# Side-chain chemistry in a minibinder for a Solibacillus RND exporter

A surface that mixes hydrocarbon with charge poses a double problem: a binder must cover the nonpolar patches without stranding polar groups away from water. Here that surface belonged to a sequence from a predicted Solibacillus drug exporter of the RND superfamily, and the binder was a 93-residue helical protein. All structures and binding effects described here were computed, not measured.

Target sequence: MSQEVAKKFIDRISSTVDPLANIVTVSLFCENAINQLIQEKLPKVRSFKDQSTYIPMASSNYSTKVYSVYALGLIEQKLFENLWLLNYWRNKAAHNISVDIRALPMNFHIFDNNLKIEKDMNENEIVIGIALCTYKELHVFLNEQYGIKLNW

Starting binder: DKFKELLKSTFNSLLGFIFLAIIILLKLAKAIKKKKKKKKKKGKDKKKKKKELEKKVESYEAAMEALARIAKRYFGVDPAEYEEEYEEELERQ

A model of the two together, with the target as the first chain:
């Protein structure tokens, strides 16, 4: 993994303090990482129309892709649960002009024993904490488990 | 030295990644401050772009503060205590 990928991610989530925009951004990075896992690990099929190859579920939405890779045993439960909870946060952020992120579930897996984002954290801490336990952990997992080097 | 050891573990350690992220943010903020000094006058567009760059630096600083508070909360380590090491590392890079 290169420092350029880390720089791009950190720059994108740190260019604004808007917590809802940042949650959407983190979700996009996670979806891109899941897309790369799908491209690396799932079998391609042949189109009978034109002989091209494709992966049928590669065009599915975020939640379908995340569930599918977990169901196939390609990601572990703690990472799946973090990505699943992130999807809930992203949906609330995308569909509501005003949402109190402190009222959303905060049971992300961070340091073993299900350490939690705490009530006394400010919004920047909450969002960055989510980014660390989702995209950063996904990035590390994909590299260590499969040798996948994320690009963006 | 503890700072150098943390940097070596950056991708596999959450604490190491926090320190890397702070270094990245310091570099980004420094680059923006250099761009502000080199900008030529372009009237209203220059003033608007200068304000946008200032707001971006403020966002980077808020992110660094959040990372530092996370490091202190979960690891008992305050990245602000390593200010001199950060400056040396930025000059090395």
């Amino acid at each position: 993994m290169s420092q350029e990928v880390a720089k791009k991610f950190i720059d994108r989530i740190s260019s604004t303090v808007d917590p809802l925009a940042n949650i959407v951004t983190v979700s996009l990075f996670c979806e891109n990482a899941i897309n790369q896992l799908i491209q690396e690990k799932l079998p391609k099929v042949r189109s009978f129309k034109d002989q091209s190859t494709y992966i049928p579920m590669a065009s599915s939405n975020y939640s379908t892709k995340v569930y599918s890779v977990y169901a196939l045993g390609l990601i572990e439960q703690k990472l799946f649960e973090n990505l699943w909870l992130l999807n809930y946060w992203r949906n609330k952020a995308a569909h509501n002009i005003s949402v109190d992120i402190r009222a959303l579930p905060m049971n992300f897996h961070i340091f073993d024993n299900n350490l939690k984002i705490e009530k006394d954290m400010n919004e920047n801490e909450i969002v960055i904490g989510i980014a660390l336990c989702t995209y950063k952990e996904l990035h590390v997992f994909l590299n260590e488990q499969y040798g996948i080097k994320l690009n963006w | 030295d503890k700072f150098k050891e943390l940097l070596k573990s950056t991708f596999n350690s959450l604490l190491g990644f926090i320190f890397l992220a702070i270094i990245i943010l310091l570099k980004l903020a420094k680059a923006i401050k250099k761009k502000k000094k080199k900008k030529k006058k372009k009237g209203k567009d220059k003033k608007k772009k200068k304000k946008e760059l200032e707001k971006k630096v403020e966002s980077y600083e808020a992110a660094m503060e959040a990372l530092a508070r996370i490091a202190k909360r979960y690891f008992g380590v305050d990245p602000a205590e390593y200010e001199e090491e950060y400056e040396e590392e930025l000059e090395r890079q």

The binder's second helix lay against target I10 and L132, while its third ran past target S14, E125 and I128. A script chose each round's binder mutations and applied them to the running best.

## Round 1: I18F

Binder I18, in the second helix, rested against target L132. With phenylalanine there, the predicted interface was far worse than that of the starting design, which was kept. No reliable pose emerged, so the cause is an inference: the rigid ring may have been too large for the space beside the leucine.

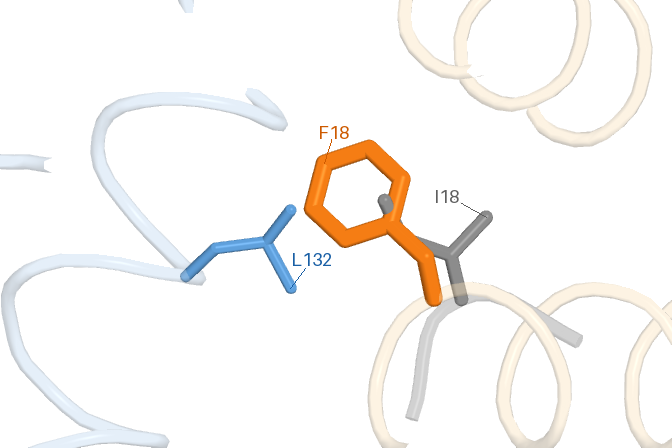
I18F overlaid on the earlier pose near target L132, with the old side chain gray, the new one orange and target residues blue. Each close-up shows one of several predicted models, with close polar atoms joined by dashes; the text follows the consensus of the predictions, so the two can differ.

## Round 2: L14Y, A63N and L67F

Binder L14, in the second helix, touched target F111 and L132. In the third helix, A63 met target S14 and L67 met target I128. When these mutations were made, predicted recognition improved, and the variant became the running best.

Binder Y14 lay against target D112, L115, L132, K136 and E137, hydrogen-bonding to E137 and the F111 backbone. Binder N63 hydrogen-bonded to target S14 and the I13 backbone, while F67 stayed on target I128. Tyrosine's ring and hydroxyl plausibly suited this mixed surface, but no single mutation could be credited.

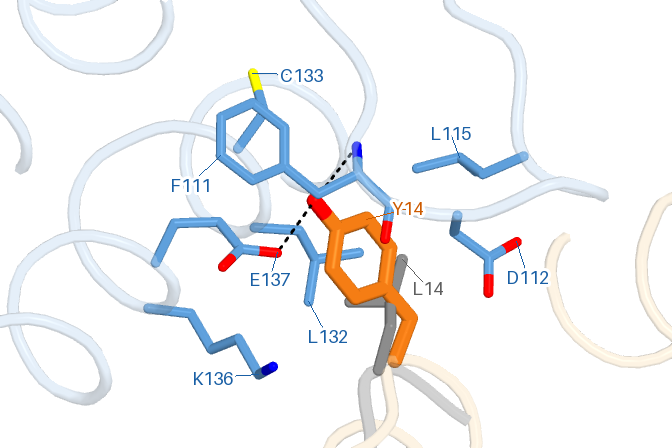
L14Y among target F111, D112, L115, L132, K136 and E137.

## Round 3: N63S

Binder N63 had been hydrogen-bonded to target S14 and the I13 backbone. The serine variant was predicted to bind about as tightly as the running best and was not adopted. Serine kept the bond to target S14 but lost the backbone bond, which therefore appeared dispensable.

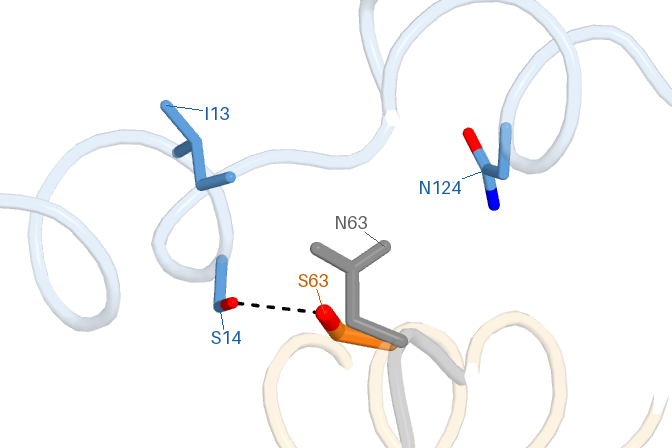
N63S beside target I13, S14 and N124.

## Round 4: A62L, R69K and F75V

In the binder's third helix, A62 grazed target V17 and N124, R69 formed a salt bridge with target E125, and F75 lay against target D112 and N114. The model suggested that these mutations hindered recognition, so they were dropped.

Binder L62 reached target V17, but K69 touched target E125 without a salt bridge, and V75 made no lasting contact. Either loss might have mattered. Conserving a charge had not conserved the ion pair.

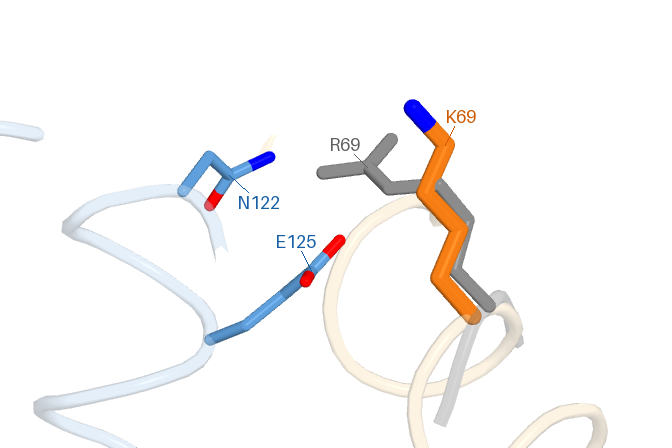
R69K near target N122 and E125.

## Round 5: K56E, F67M and R73Q

Along the same helix, binder K56 brushed target D11 and S15, F67 covered target I128, and R73 paired with target E118 and D120. Relative to the running best, the mutations sharply lowered predicted affinity and were discarded.

The variant could not be placed with confidence. Removing positive charge near target carboxylates may have hurt, as may exchanging a ring for flexible methionine, but these effects were not separated.

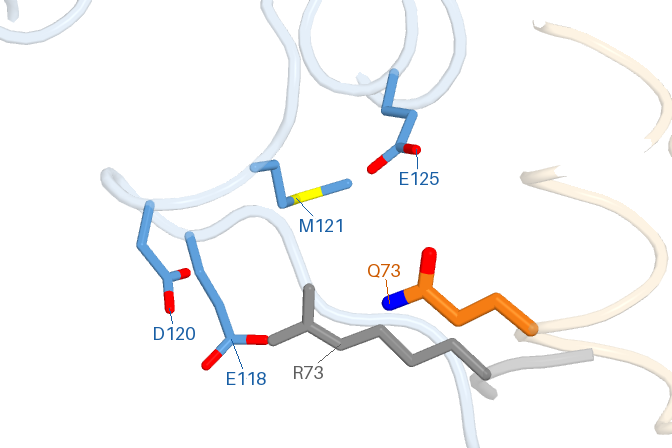
R73Q overlaid on the earlier pose near target E118, D120, M121 and E125.

## Round 6: F11E, N12K and Y14L

In the binder's first helix, F11 touched target M1 and V140, and N12 skimmed target K136 and E144. Binder Y14 held its contacts around target L132 and E137. The variant's predicted interface was about equal to that of the running best, which stayed.

Binder E11 hydrogen-bonded to the target M1 backbone, K12 found no stable partner, and L14 touched target D112 and L132. Tyrosine's hydrogen bonds thus seemed inessential, unless the accompanying mutations compensated.

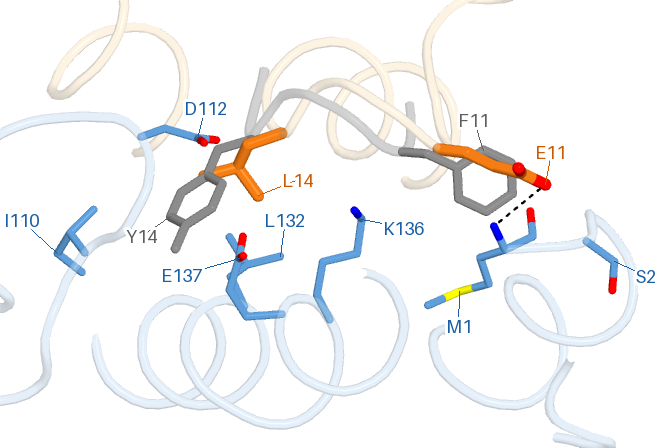
Y14L and F11E near target M1, S2, D112, L132, K136 and E137.

## Round 7: I24F

Binder I24, in the second helix, lay across target A6, K7 and I10. With phenylalanine in its place, predicted recognition continued essentially unaltered, and isoleucine was retained. The ring met target K7 and I10 but not A6, so the added bulk apparently covered little useful new surface.

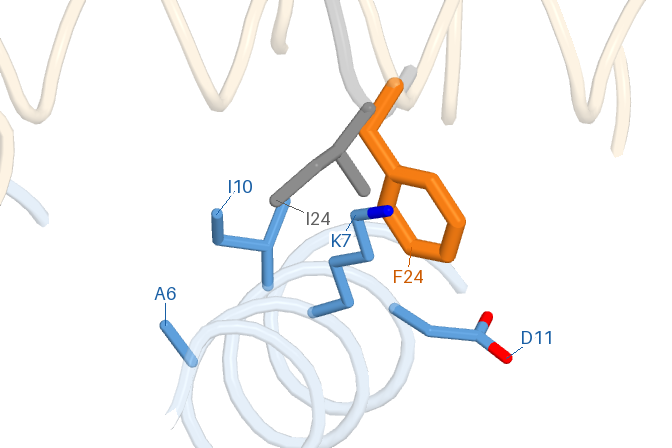
I24F beside target A6, K7, I10 and D11.

## Round 8: F17G, Y60H and A66G

Binder F17, in the second helix, spanned target M1, F9, I10, L132 and K136. In the third, Y60 hydrogen-bonded to target D11 and the S14 backbone, and A66 touched target N124. The variant was predicted to bind far more loosely than the running best and was set aside.

No dependable pose was found. Glycine removes packing surface and destabilizes helices, and histidine has a shorter reach than tyrosine, so any of the mutations could have contributed.

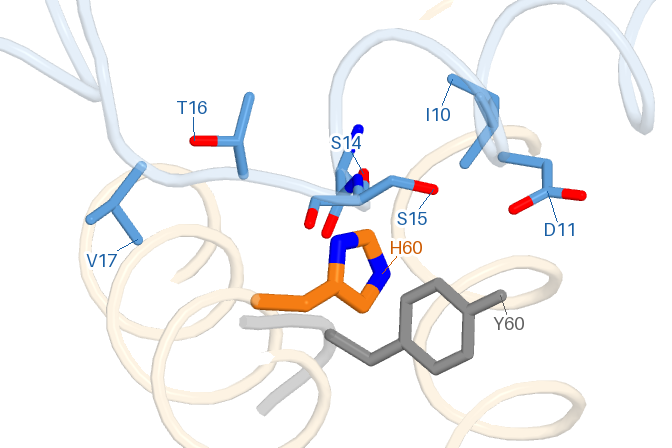
Y60H overlaid on the earlier pose near target I10, D11, S14 and S15.

## Round 9: I24W, N63T and F75H

Binder I24 sat on target A6, K7 and I10, N63 bonded to target I13 and S14, and F75 covered target D112 and N114. Modelling indicated that the mutations hindered recognition, and none was carried forward.

Binder W24 touched target K7 and I10 and hydrogen-bonded to the K7 backbone. However, T63 met target S14 without hydrogen bonding, and H75 only grazed target D112. Binder R73 also traded its salt bridges to target E118 and D120 for pairing with E125. As in round 4, replacing F75 accompanied a decline, a suggestive link but not proof.

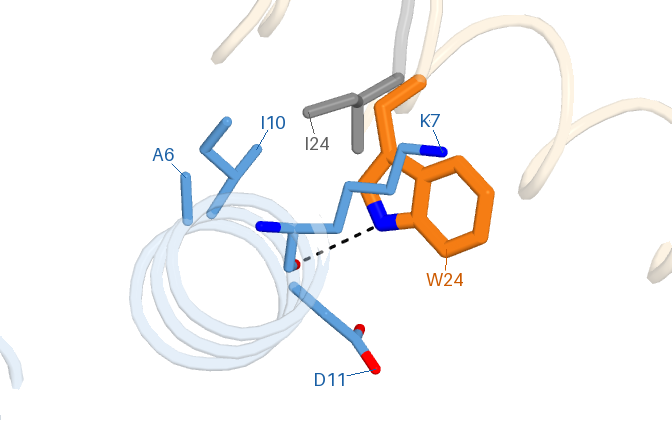
I24W beside target A6, K7, I10 and D11.

## Round 10: Y14R

Binder Y14 lay against target L115, L132 and K136 and bonded to target E137 and the F111 backbone. Arginine kept predicted affinity near the baseline of the running best, so tyrosine remained. Binder R14 touched target F111 and formed salt bridges with target D112 and E137. Ion pairing may have offset the lost packing, at a position that seemed to accept several chemistries.

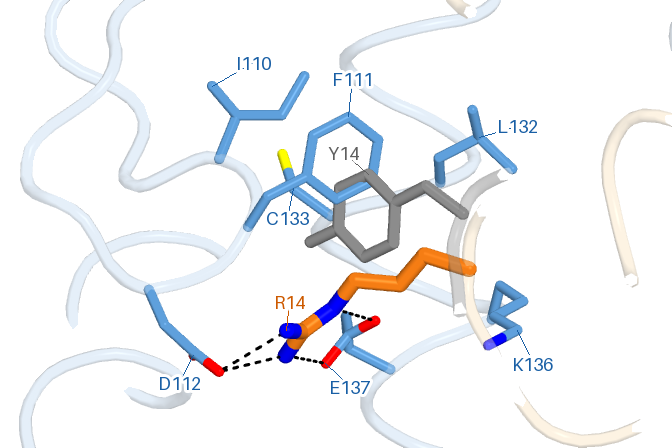
Y14R among target F111, D112, L132, K136 and E137.

## Round 11: E85A

Binder E85, in the fourth helix, had no persistent contact with the target. The predicted interface with alanine roughly matched that of the running best, which was kept. Alanine made no lasting contact either, consistent with a position outside the interface.

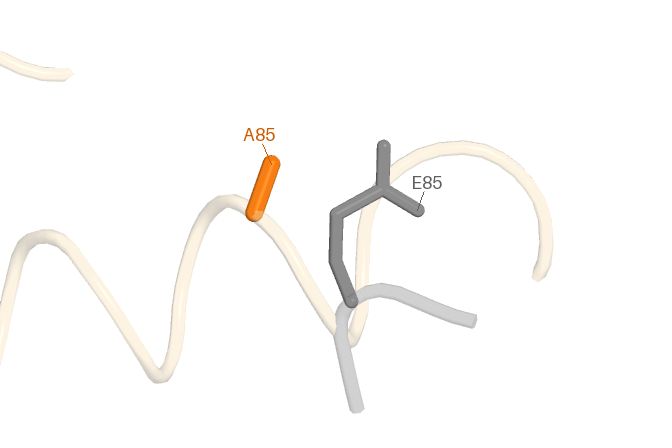
E85A with the old binder overlaid on the new pose, and no target residue close enough to draw.

## Round 12: I70R

Binder I70, in the third helix, nestled against target E125 and I128. When arginine replaced it, predicted recognition deteriorated severely, and the mutation was rejected. No trustworthy pose remained to inspect. Despite the nearby target glutamate, the position probably needed compact hydrocarbon, and burying a long, charged side chain would have been costly.

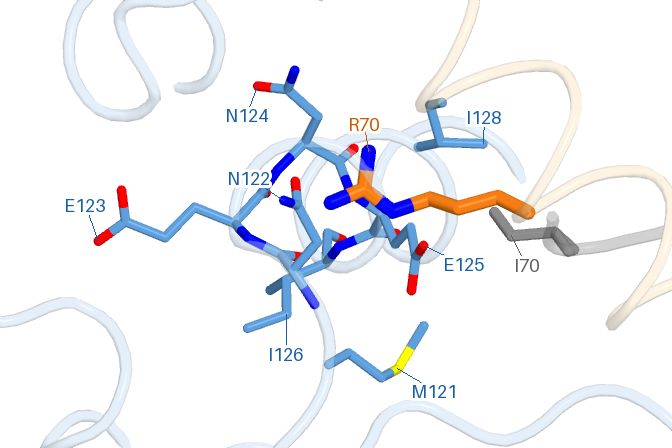
I70R overlaid on the earlier pose near target M121, N124, E125 and I128.

## Round 13: I24S

Binder I24 still contacted target A6, K7 and I10. The serine variant was expected to bind on a par with the running best and did not replace it. Serine only brushed target K7. Since neither shrinking this residue nor enlarging it to phenylalanine mattered much, its packing probably contributed little.

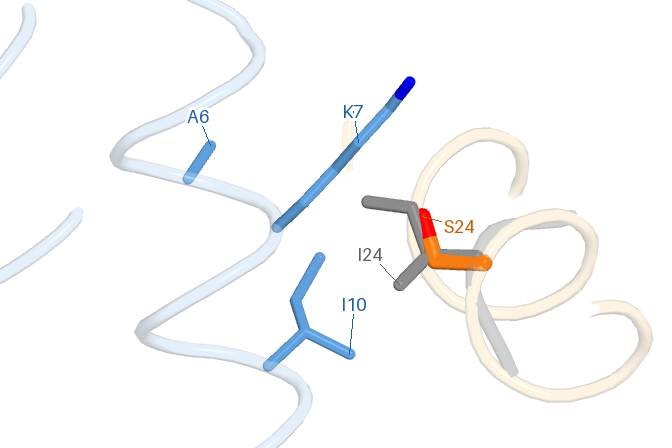
I24S beside target A6, K7 and I10.

## Round 14: F11L

Binder F11 rested on target M1 and V140. The model suggested that leucine had little effect on recognition, and phenylalanine stayed. Binder L11 preserved those contacts, and its backbone hydrogen-bonded to target K136. Together with the glutamate in round 6, this implied that no ring was required here.

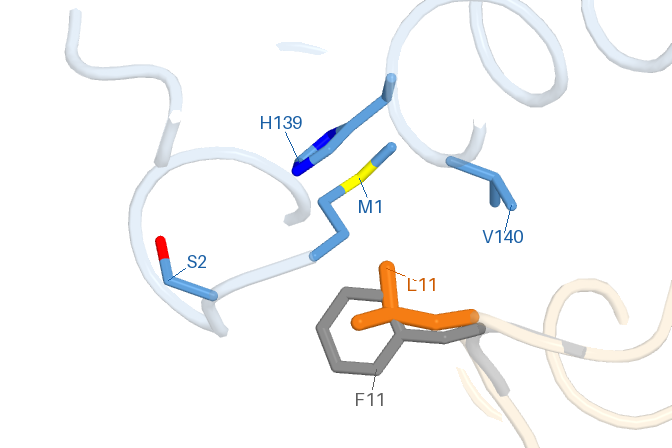
F11L near target M1, S2, H139 and V140.

## Round 15: T10W

Binder T10, in the first helix, made only glancing contact with target K136. Against the running best, tryptophan raised predicted affinity and was adopted. Binder W10 spread across target M1, S2, Q3 and A6, and binder L20 gained contact with target Q3. The broad indole probably covered surface that threonine could not reach, outweighing the loss of binder Y14's bond to the target F111 backbone and F17's contact with target F9.

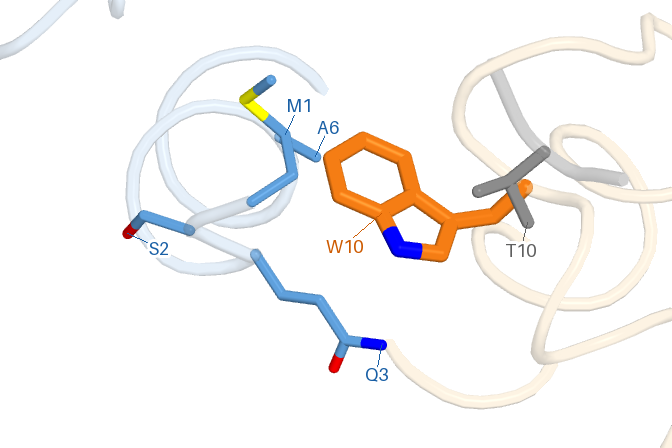
T10W beside target M1, S2, Q3 and A6.

## The resulting design

The best design overall carried T10W, L14Y, A63N and L67F. Its interface was modelled with confidence, and its predicted binding was far better than the starting binder's.

Final binder: DKFKELLKSWFNSYLGFIFLAIIILLKLAKAIKKKKKKKKKKGKDKKKKKKELEKKVESYEANMEAFARIAKRYFGVDPAEYEEEYEEELERQ

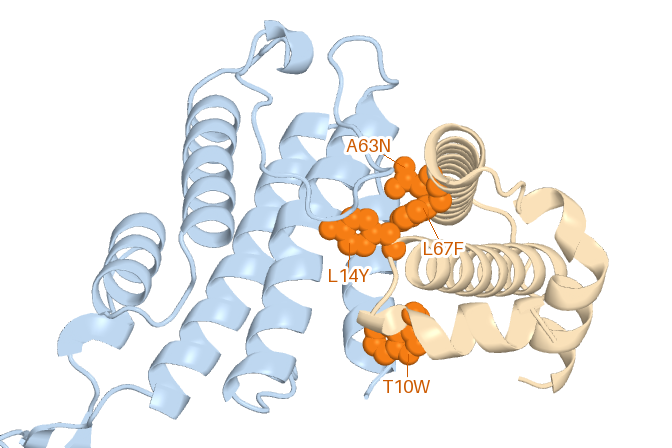
The whole final complex, with the target pale blue, the binder pale orange and side chains that differ from the start as orange spheres.

## What this target asks of a binder

The predictions favored a nonpolar center over target I10, I128 and L132. Single mutations argued most clearly for keeping isoleucine at binder positions 18 and 70, and for tryptophan at binder position 10 to cover the target's N-terminus. Binder F17 and F67 also lay on that center, although they were changed only in combinations.

Around it, the predictions favored retaining binder Y60 near target D11, arginines at 69 and 73 beside the acidic stretch from target E118 to E125, and F75 against target D112 and N114, again on evidence from combined mutations. Binder position 63 accepted asparagine or serine facing target S14, and position 14 accepted tyrosine or arginine facing target E137. Binder positions 11, 24 and 85 were tolerant.

The changes to avoid, according to the models, were a bulky ring at binder position 18, a long charged side chain at 70 and, more tentatively, glycines in the contact helices or loss of positive charge facing the target's carboxylates.